# Mutating a helical minibinder against a Coriobacteriales leucine-rich repeat protein

The binder covers a surface built from loops, where exposed tyrosines and a phenylalanine lie among small polar side chains, a histidine and an aspartate. The target is a leucine-rich repeat domain-containing protein from Coriobacteriales, possibly a single domain of it. All structures and effects on binding here are computational predictions, not measurements.

Target sequence: MATYDHANTNYWSYGHQSITDVTGMGNLCGVREMQHTFNSCTALVEVDLSGLDPSSLEDLTYTFGGCSALVTIWVDSDWALPASGVSGFQTFYQCTSLVGGAGTTYASSRAGYQYMRIDGVGGAGYLTAKTS

Starting binder, 83 residues: MSESQKELLELAKKVVANAKAGKYNPELLKKFSEMPIAKILPSLAKIAEDFKETLKEEAKSEKDLIDAYAFFAMQIINELEKQ

In silico complex, binder last:
Amino acid sequence: MATYDHANTNYWSYGHQSITDVTGMGNLCGVREMQHTFNSCTALVEVDLSGLDPSSLEDLTYTFGGCSALVTIWVDSDWALPASGVSGFQTFYQCTSLVGGAGTTYASSRAGYQYMRIDGVGGAGYLTAKTS
Amino acid sequence: MSESQKELLELAKKVVANAKAGKYNPELLKKFSEMPIAKILPSLAKIAEDFKETLKEEAKSEKDLIDAYAFFAMQIINELEKQ
């Protein structure tokens, strides 16, 4: 059955910060909160969010905070955050290796939830559209 | 692990536990912030400085403070437990 508020992945990485890859997030439905999900996962290089429906997302606070080795975040080609009701302090804080699909590199001035978008769709972003 | 490192680890775990519960505990946060982290964990000295800047420049609400402290506390836990 659904987790807290049906689906959240808050603080999932606590006790698991040595992970190197993430897949299978598309098996979750109705995800609203991803607070600190991958906080301090310094070995994480790649995250595959294909299949994840972003339409219920509300909070992306520190989702990838401290993921200093993270290079690529994959999403479905139709990924779009809700037009309103989303927040997230420092979603990409210290993601110094992160590159969006159109070549956008990390900058500390672009660390909030607004950059949880496909690079080049509506502006600079850190996500890469998965072609299948 | 030194005694000061053990004390810091215990405080960091309390900071994260309170954050996961949505609890704002300013007394705990004050005690945590008074620890000489750069001296206890020199490897995190730069992160500690960046954290001070985050608090000063970016944290605008009680929730922001809770989350910023939780981030830094998790960095400490990660560093102390990786061996």

Helix 4 of the binder runs across the site, from Lys63 at target Asp59 to Gln75 at target Ser40. Helix 1 rests on target Tyr11 and Tyr14, and helix 3 on target Phe89. Every mutation is in the binder, and each mutant is made from and compared with the working design, the best so far.

## Mutant 1

Here p.Ala19Ser + p.Thr54Ile + p.Asp67His is examined, and predicted binding is greatly diminished. In helix 1, Ser19 hydrogen-bonds to target Tyr11, which alanine only grazed. In helix 3, Ile54 adds target Tyr93 to threonine's contact with Phe89. In helix 4, His67 keeps aspartate's contacts with target His36, Thr61 and Tyr62. Binder Lys63 loses its hydrogen bond to target Thr61, but the contacts hardly explain so large a drop.

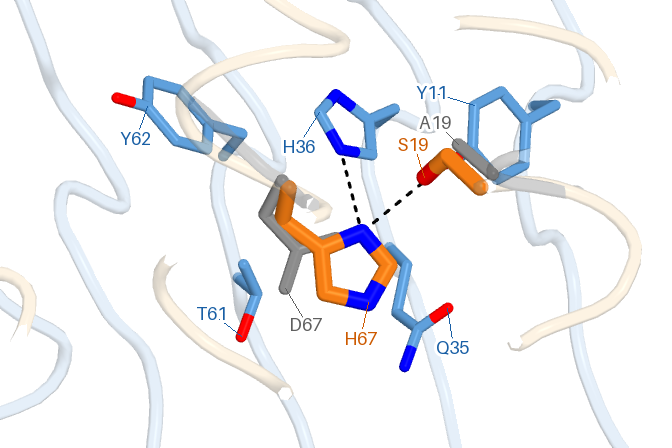
Close-up of p.Asp67His and p.Ala19Ser with target Tyr11, His36, Thr61 and Tyr62, old side chains in gray, new ones in orange and target residues in blue. The close-ups each come from a single predicted structure, whose polar contacts are dashed; the text goes by what most predictions agree on, which may be fewer bonds.

## Mutant 2

Computed against the working design, p.Ala19Ser + p.Asp67His is negative for binding. Ser19 and His67 both hydrogen-bond to target Tyr11, while binder Lys63 again releases target Thr61. The drop is smaller than in mutant 1, suggesting that Ile54 is a burden in that combination.

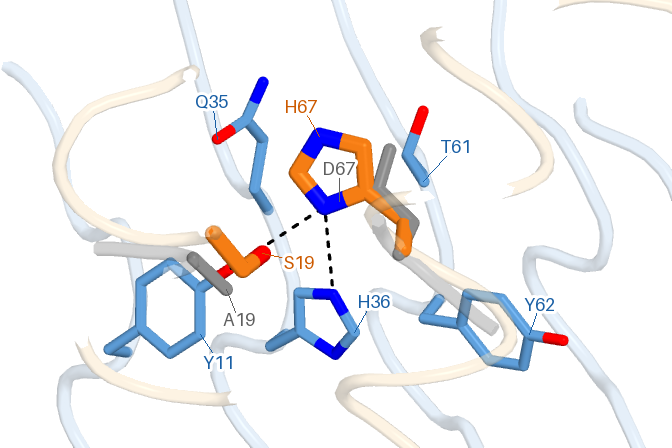
The p.Asp67His and p.Ala19Ser sites with target Tyr11, His36, Thr61 and Tyr62.

## Mutant 3

With p.Thr54Ile + p.Asp64Glu, predicted binding weakens. Position 54 trades target Phe89 for Tyr93, while the longer Glu64 in helix 4 still lies against Phe89. Thinner cover on that ring may be the cost. The starting binder remains the working design.

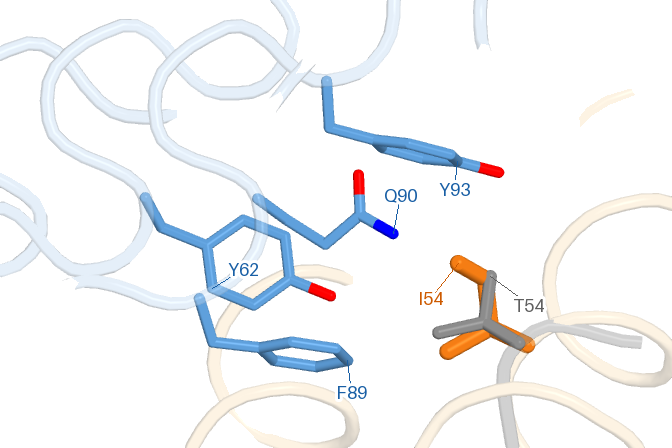
Close-up of p.Thr54Ile with target Phe89, Gln90 and Tyr93.

## Mutant 4

As far as predicted binding goes, p.Val16Ile + p.Ala68Ser + p.Phe71Asn is beneficial. In helix 4, Phe71 lay against target Tyr62, Gly65, Gly66 and Tyr93. The smaller Asn71 keeps both tyrosines and hydrogen-bonds to target Asn39, an amide pairing that plausibly suits this partly polar spot. Ile16 in helix 1 retains target Tyr14 but leaves Tyr11, and Ser68, like alanine, makes only glancing contact.

Binder Asn78 and Glu81 now reach target Gln17, while binder Thr54 and Gln75 lose target Phe89 and Ser40, respectively. All three mutations enter the working design, with their separate contributions unknown.

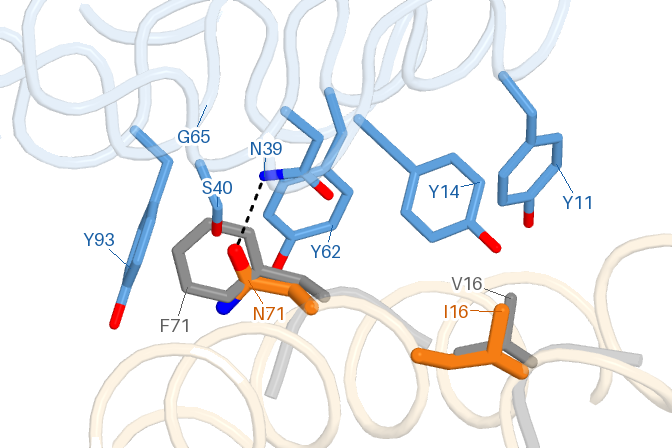
Close-up of p.Phe71Asn and p.Val16Ile with target Tyr14, Asn39, Tyr62 and Tyr93.

## Mutant 5

Here p.Leu55Ile + p.Ile66Met + p.Asp67His raises predicted binding. Positions 55 and 66, in helices 3 and 4, have no lasting target contact before or after. His67 preserves aspartate's hydrogen bond to target His36 and its packing. Binder Lys20 gains a hydrogen bond to target Tyr14 and binder Thr54 settles on target Phe89 and Gln90, although binder Lys63 loses hydrogen bonds to target Gln35 and Thr61.

His67 also appears in mutants 1 and 2, so its value may depend on its companions. All three mutations are carried forward.

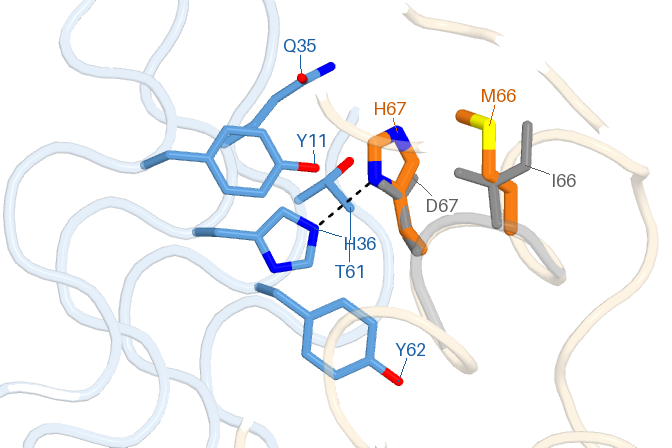
Close-up of p.Asp67His and p.Ile66Met with target His36, Thr61 and Tyr62.

## Mutant 6

Next, p.His67Met + p.Met74Asp is examined, and predicted binding is sharply diminished, with no reliable docking. Met67 cannot reproduce histidine's hydrogen bond to target His36. Asp74 puts a short, charged group where methionine spanned target Tyr11, Tyr14, His36 and Asn39. Either could undermine helix 4.

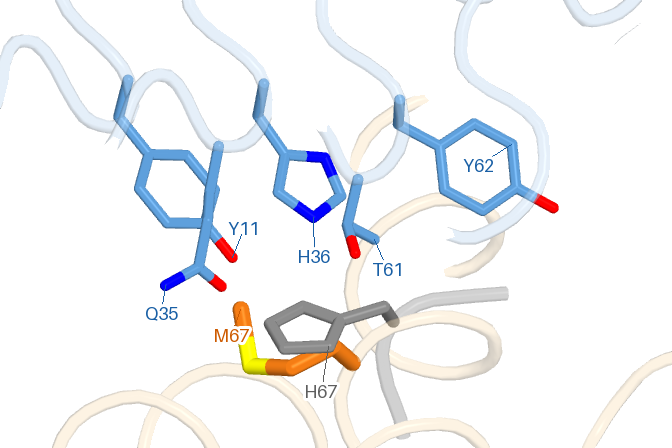
The p.His67Met site with target His36, Thr61 and Tyr62.

## Mutant 7

Computed against the working design, p.Ala19Trp + p.His67Ser is strongly negative for binding. The binder docks differently. Trp19 lies on target Trp12 and Leu28, and Ser67 leaves target His36, Thr61 and Tyr62 for Thr9 and the Asn10 backbone. Added bulk near target Tyr11, loss of the histidine ring, or both may displace it.

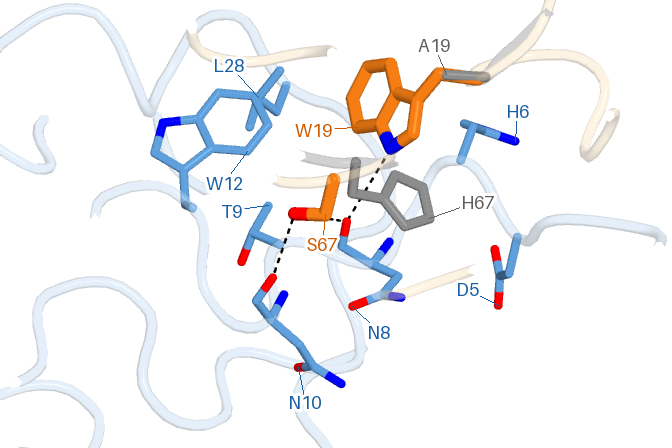
Close-up of p.His67Ser and p.Ala19Trp with target Thr9, Asn10, Trp12 and Leu28, the old binder laid onto the new pose.

## Mutant 8

With p.Ile16Val + p.Gln75Thr, modelled binding weakens. Val16 still meets target Tyr14. Gln75 brushed target Ser40 and Tyr93, whereas Thr75 brushes only Ser40. Hydrogen bonds from binder Lys20 to target Tyr14 and binder Glu81 to target Gln17 disappear, so the shorter side chains may act through a shift in seating.

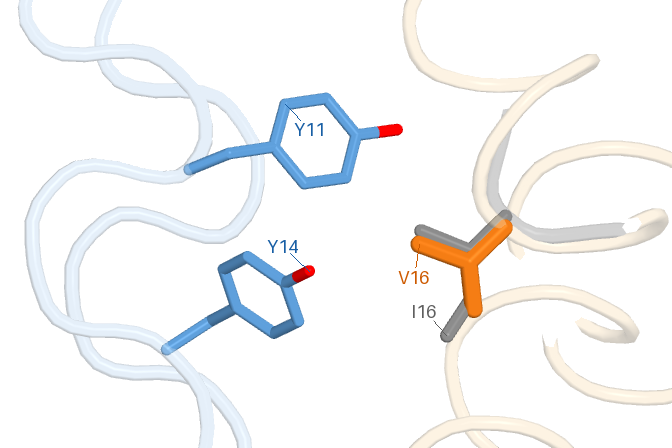
Close-up of p.Ile16Val with target Tyr11 and Tyr14.

## Mutant 9

For predicted binding, p.Glu58Lys + p.Ala59Glu is highly detrimental. Binder Glu58 in helix 3 and Ala59 in the following loop both rested on target Phe89, and neither replacement holds a contact. Binder Thr54 also loses target Phe89, Gln90 and Tyr93. The rearranged charges seem to peel this edge away.

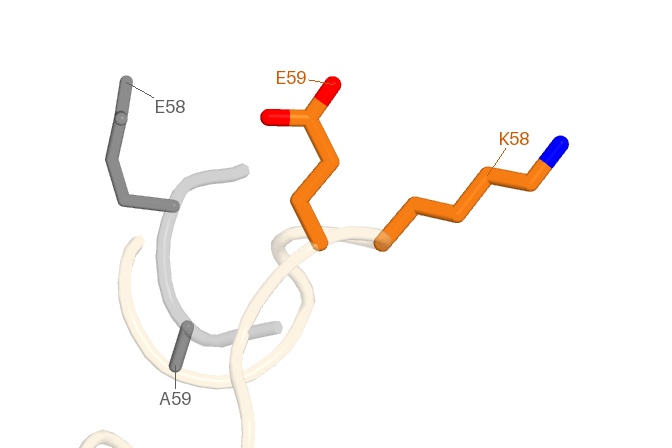
Close-up of p.Glu58Lys and p.Ala59Glu, the old binder laid onto the new pose, with no target residue near enough to draw.

## Mutant 10

Here p.Lys20Leu + p.Asn71Leu + p.Asn78Ala lowers predicted binding steeply, and the binder cannot be placed with confidence. Each new side chain is nonpolar and replaces a hydrogen-bonding one: Lys20 bonded to target Tyr14, Asn71 to target Asn39, and Asn78 to the backbone of target Ser40. Their costs cannot be separated.

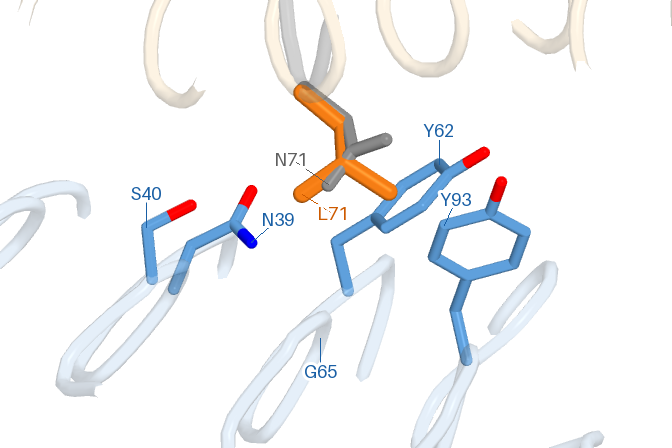
The p.Asn71Leu site with target Asn39, Tyr62 and Tyr93, the mutant laid onto the earlier pose.

## Mutant 11

When p.Ile16Val + p.Lys20Pro + p.Phe51Ser is examined, predicted binding is greatly diminished and the docking is uncertain. Proline removes the long chain lying on target Tyr11 and Tyr14 and may distort helix 1. Val16 trims a neighbouring contact, while Ser51 replaces a helix 3 ring that only skimmed target Tyr93.

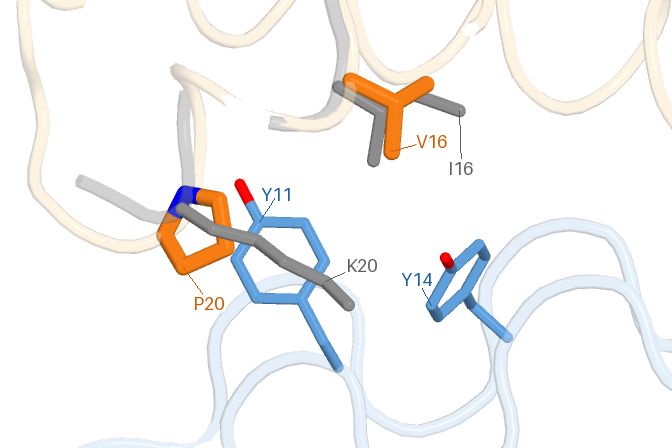
Close-up of p.Lys20Pro and p.Ile16Val with target Tyr11 and Tyr14, the mutant laid onto the earlier pose.

## Mutant 12

The computed outcome of p.Lys20Asn + p.Glu58Leu is strongly negative for binding, with no dependable pose. Asparagine is polar but probably too short to cover target Tyr11 and Tyr14 as lysine does. Leucine could in principle pack on target Phe89 as Glu58 did, but the pair is not tolerated.

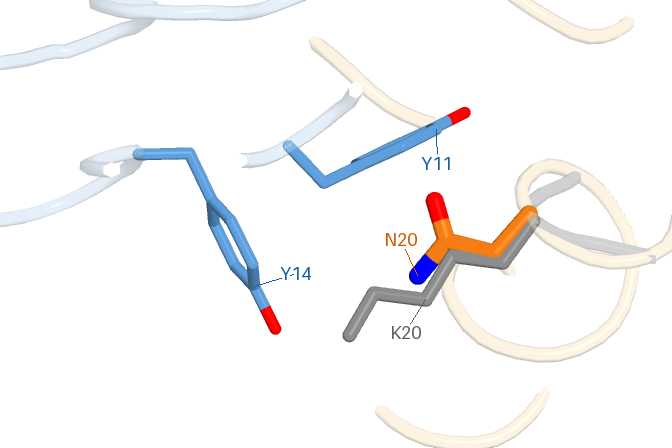
The p.Lys20Asn site with target Tyr11 and Tyr14, the mutant laid onto the earlier pose.

## Mutant 13

With p.Lys20Phe + p.Lys63Leu + p.Lys82Ser, predicted binding weakens drastically and the placement is unresolved. Phe20 offers the target tyrosines a ring but no hydrogen bond, and Leu63 cannot form lysine's salt bridge to target Asp59. Lys82, at the end of helix 4, only grazed target Gln17 and seems the least likely cause.

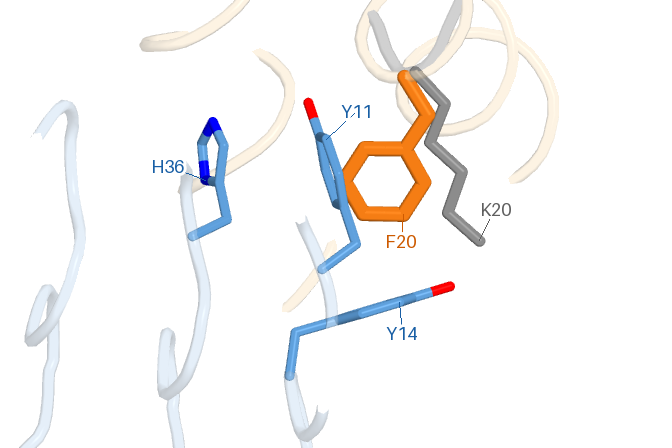
The p.Lys20Phe site with target Tyr11, Tyr14 and His36, the mutant laid onto the earlier pose.

## Mutant 14

As far as modelled binding goes, p.Phe51Asn + p.Thr54Ile is beneficial. Asn51 skims target Tyr93 as phenylalanine did, and Ile54 keeps threonine's contacts with target Phe89, Gln90 and Tyr93, so the contacts alone do not explain the gain. A more hydrophobic side chain may suit these rings, but mutants 1 and 3 suggest that any benefit of Ile54 depends on context. Both mutations join the working design.

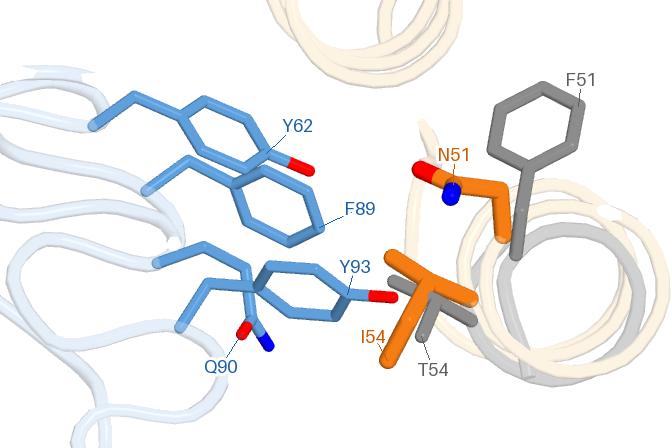
Close-up of p.Thr54Ile and p.Phe51Asn with target Phe89, Gln90 and Tyr93.

## Mutant 15

Here p.Asp50Leu + p.Asn71Leu + p.Asn78Tyr lowers predicted binding severely. In helix 3, Leu50 trades a hydrogen bond to target Gln94 for packing and a backbone bond to target Tyr93. Leu71 packs against target Asn39 without bonding to it. Tyr78 still touches target Gln17 but loses the hydrogen bonds to Gln17 and Ser40. Binder Glu58 and Gln75 also lose bonds to target Gln90 and Gln94. Extra packing apparently cannot replace this polar network.

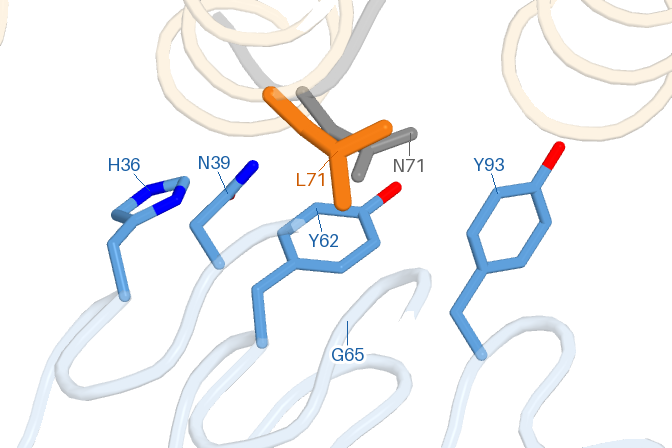
Close-up of p.Asn71Leu with target Asn39, Tyr62, Gly65 and Tyr93.

## Mutant 16

Here p.Lys20Phe + p.Glu58Arg + p.Asn71Gly is examined. Predicted binding is greatly diminished, and no trustworthy complex emerges. Phe20 alters the contact with target Tyr11 and Tyr14, and Arg58 reverses the charge beside target Phe89 and Gln90. Gly71 leaves no side chain for target Asn39 and may loosen helix 4.

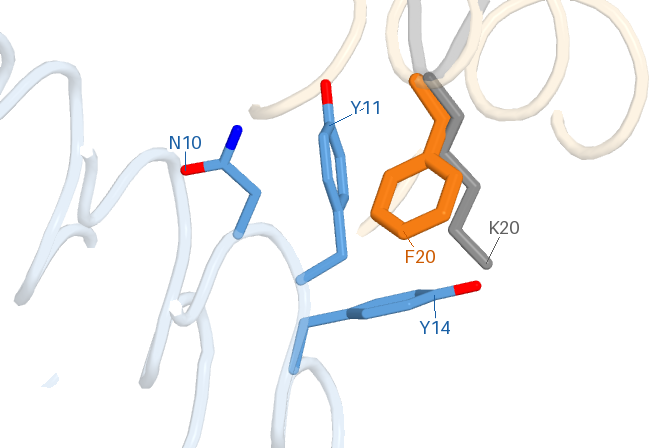
The p.Lys20Phe site with target Asn10, Tyr11 and Tyr14, the mutant laid onto the earlier pose.

## Mutant 17

Computed against the working design, p.Ile16Leu + p.Asn71Gln + p.Lys82Asn is strongly negative for binding. Leu16 adds target Tyr11 to Tyr14, Gln71 keeps asparagine's partners, and position 82 stays peripheral. However, binder Ala59, Ser68 and Gln75 lose contacts with target Phe89, Tyr62 and Gln94, respectively. Glutamine's extra methylene may nudge helix 4 outward, though Leu16 could also contribute.

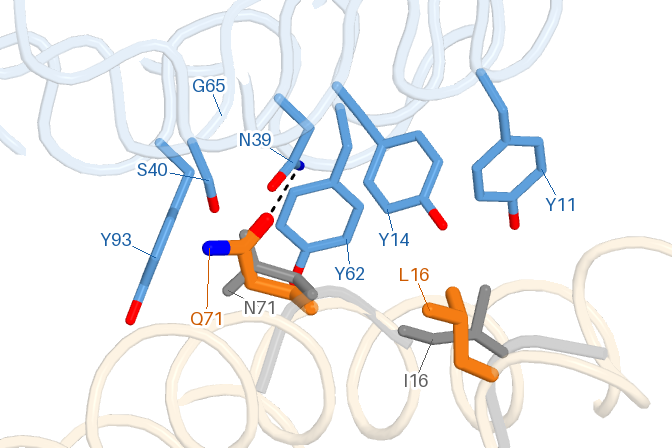
Close-up of p.Asn71Gln and p.Ile16Leu with target Tyr11, Tyr14, Asn39, Tyr62 and Tyr93.

## Mutant 18

With p.Ser68Lys + p.Asn78Tyr + p.Glu81Arg, predicted binding weakens sharply and the binder finds no convincing position. Ser68 hydrogen-bonded to target Tyr62, Asn78 to target Gln17 and Ser40, and Glu81 to target Gln17. All three replacements are larger and may crowd helix 4 off these loops.

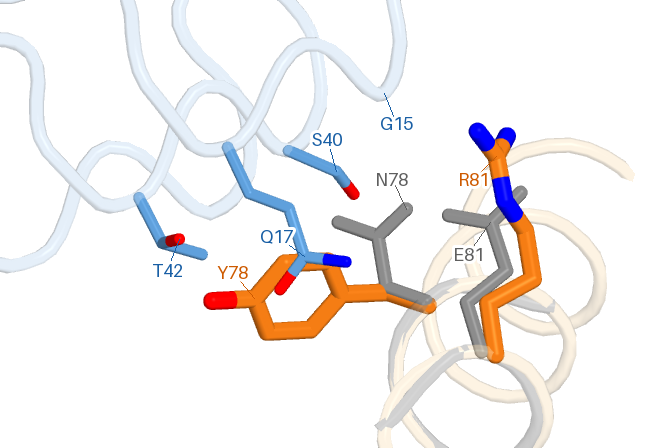
Close-up of p.Asn78Tyr and p.Glu81Arg with target Gly15, Gln17, Ser40 and Thr42, the mutant laid onto the earlier pose.

## Mutant 19

For predicted binding, p.Asn71Ser + p.Glu81Lys is very detrimental. Ser71 still hydrogen-bonds to target Asn39 but no longer reaches target Tyr93. Lys81 loses glutamate's bond to target Gln17. Binder His67 gains bonds to target Tyr11 and Gln35, while binder Gln75 and Asn78 lose theirs to target Gln94 and Gln17. Bonding to Asn39 thus appears insufficient by itself.

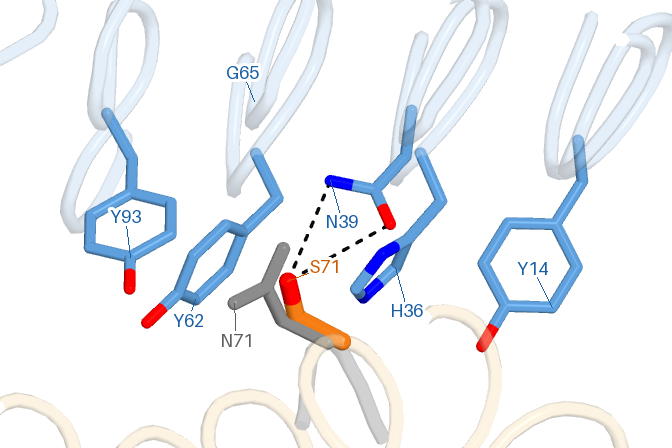
Close-up of p.Asn71Ser with target Asn39, Tyr62 and Tyr93.

## What the target wants

The best design is mutant 14, which is predicted to bind far better than the start and has a confidently modelled interface. It carries p.Val16Ile + p.Phe51Asn + p.Thr54Ile + p.Leu55Ile + p.Ile66Met + p.Asp67His + p.Ala68Ser + p.Phe71Asn.

Final sequence: MSESQKELLELAKKVIANAKAGKYNPELLKKFSEMPIAKILPSLAKIAEDNKEIIKEEAKSEKDLMHSYANFAMQIINELEKQ

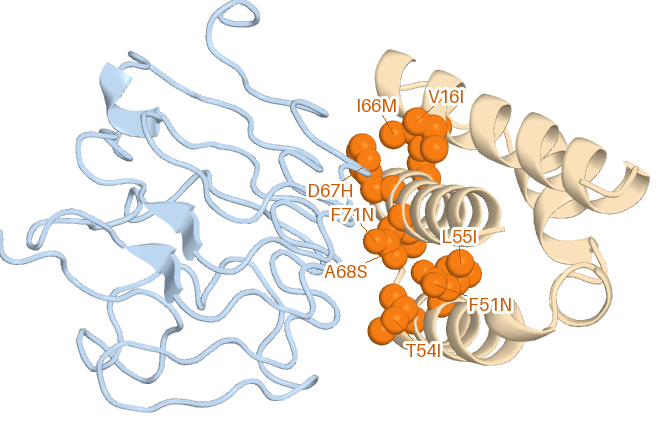
The whole final complex, with the target in pale blue, the binder in pale orange and side chains that differ from the start as orange spheres.

Because mutations come in groups, the preferences at single positions are inferences. Along helix 4, the predictions favor closely fitted polar side chains. Binder Asn71 has the length to bond to target Asn39 while packing on target Tyr62 and Tyr93. Around it, positively charged Lys63 pairs with target Asp59, His67 with target His36, small Ser68 with target Tyr62, Gln75 with target Gln94, and Asn78 and Glu81 with target Gln17.

At the aromatic flanks, the predictions favor aliphatic packing. Binder Ile16, flexible Met74 and the long chain of Lys20 cover the target's Tyr11 and Tyr14 patch. Binder Ile54, Glu58, Ala59 and Asp64 surround target Phe89, with Glu58 and Asp50 bonding to target Gln90 and Gln94.

The predictions disfavor combinations that replace binder Lys20, swap Asn71 for a longer, shorter or nonpolar residue, put positive charge at 58 or 81, put aspartate at 74, or add bulk at 19, 68 or 78. They also give little reward to new contacts gained at the expense of the existing hydrogen bonds along helix 4.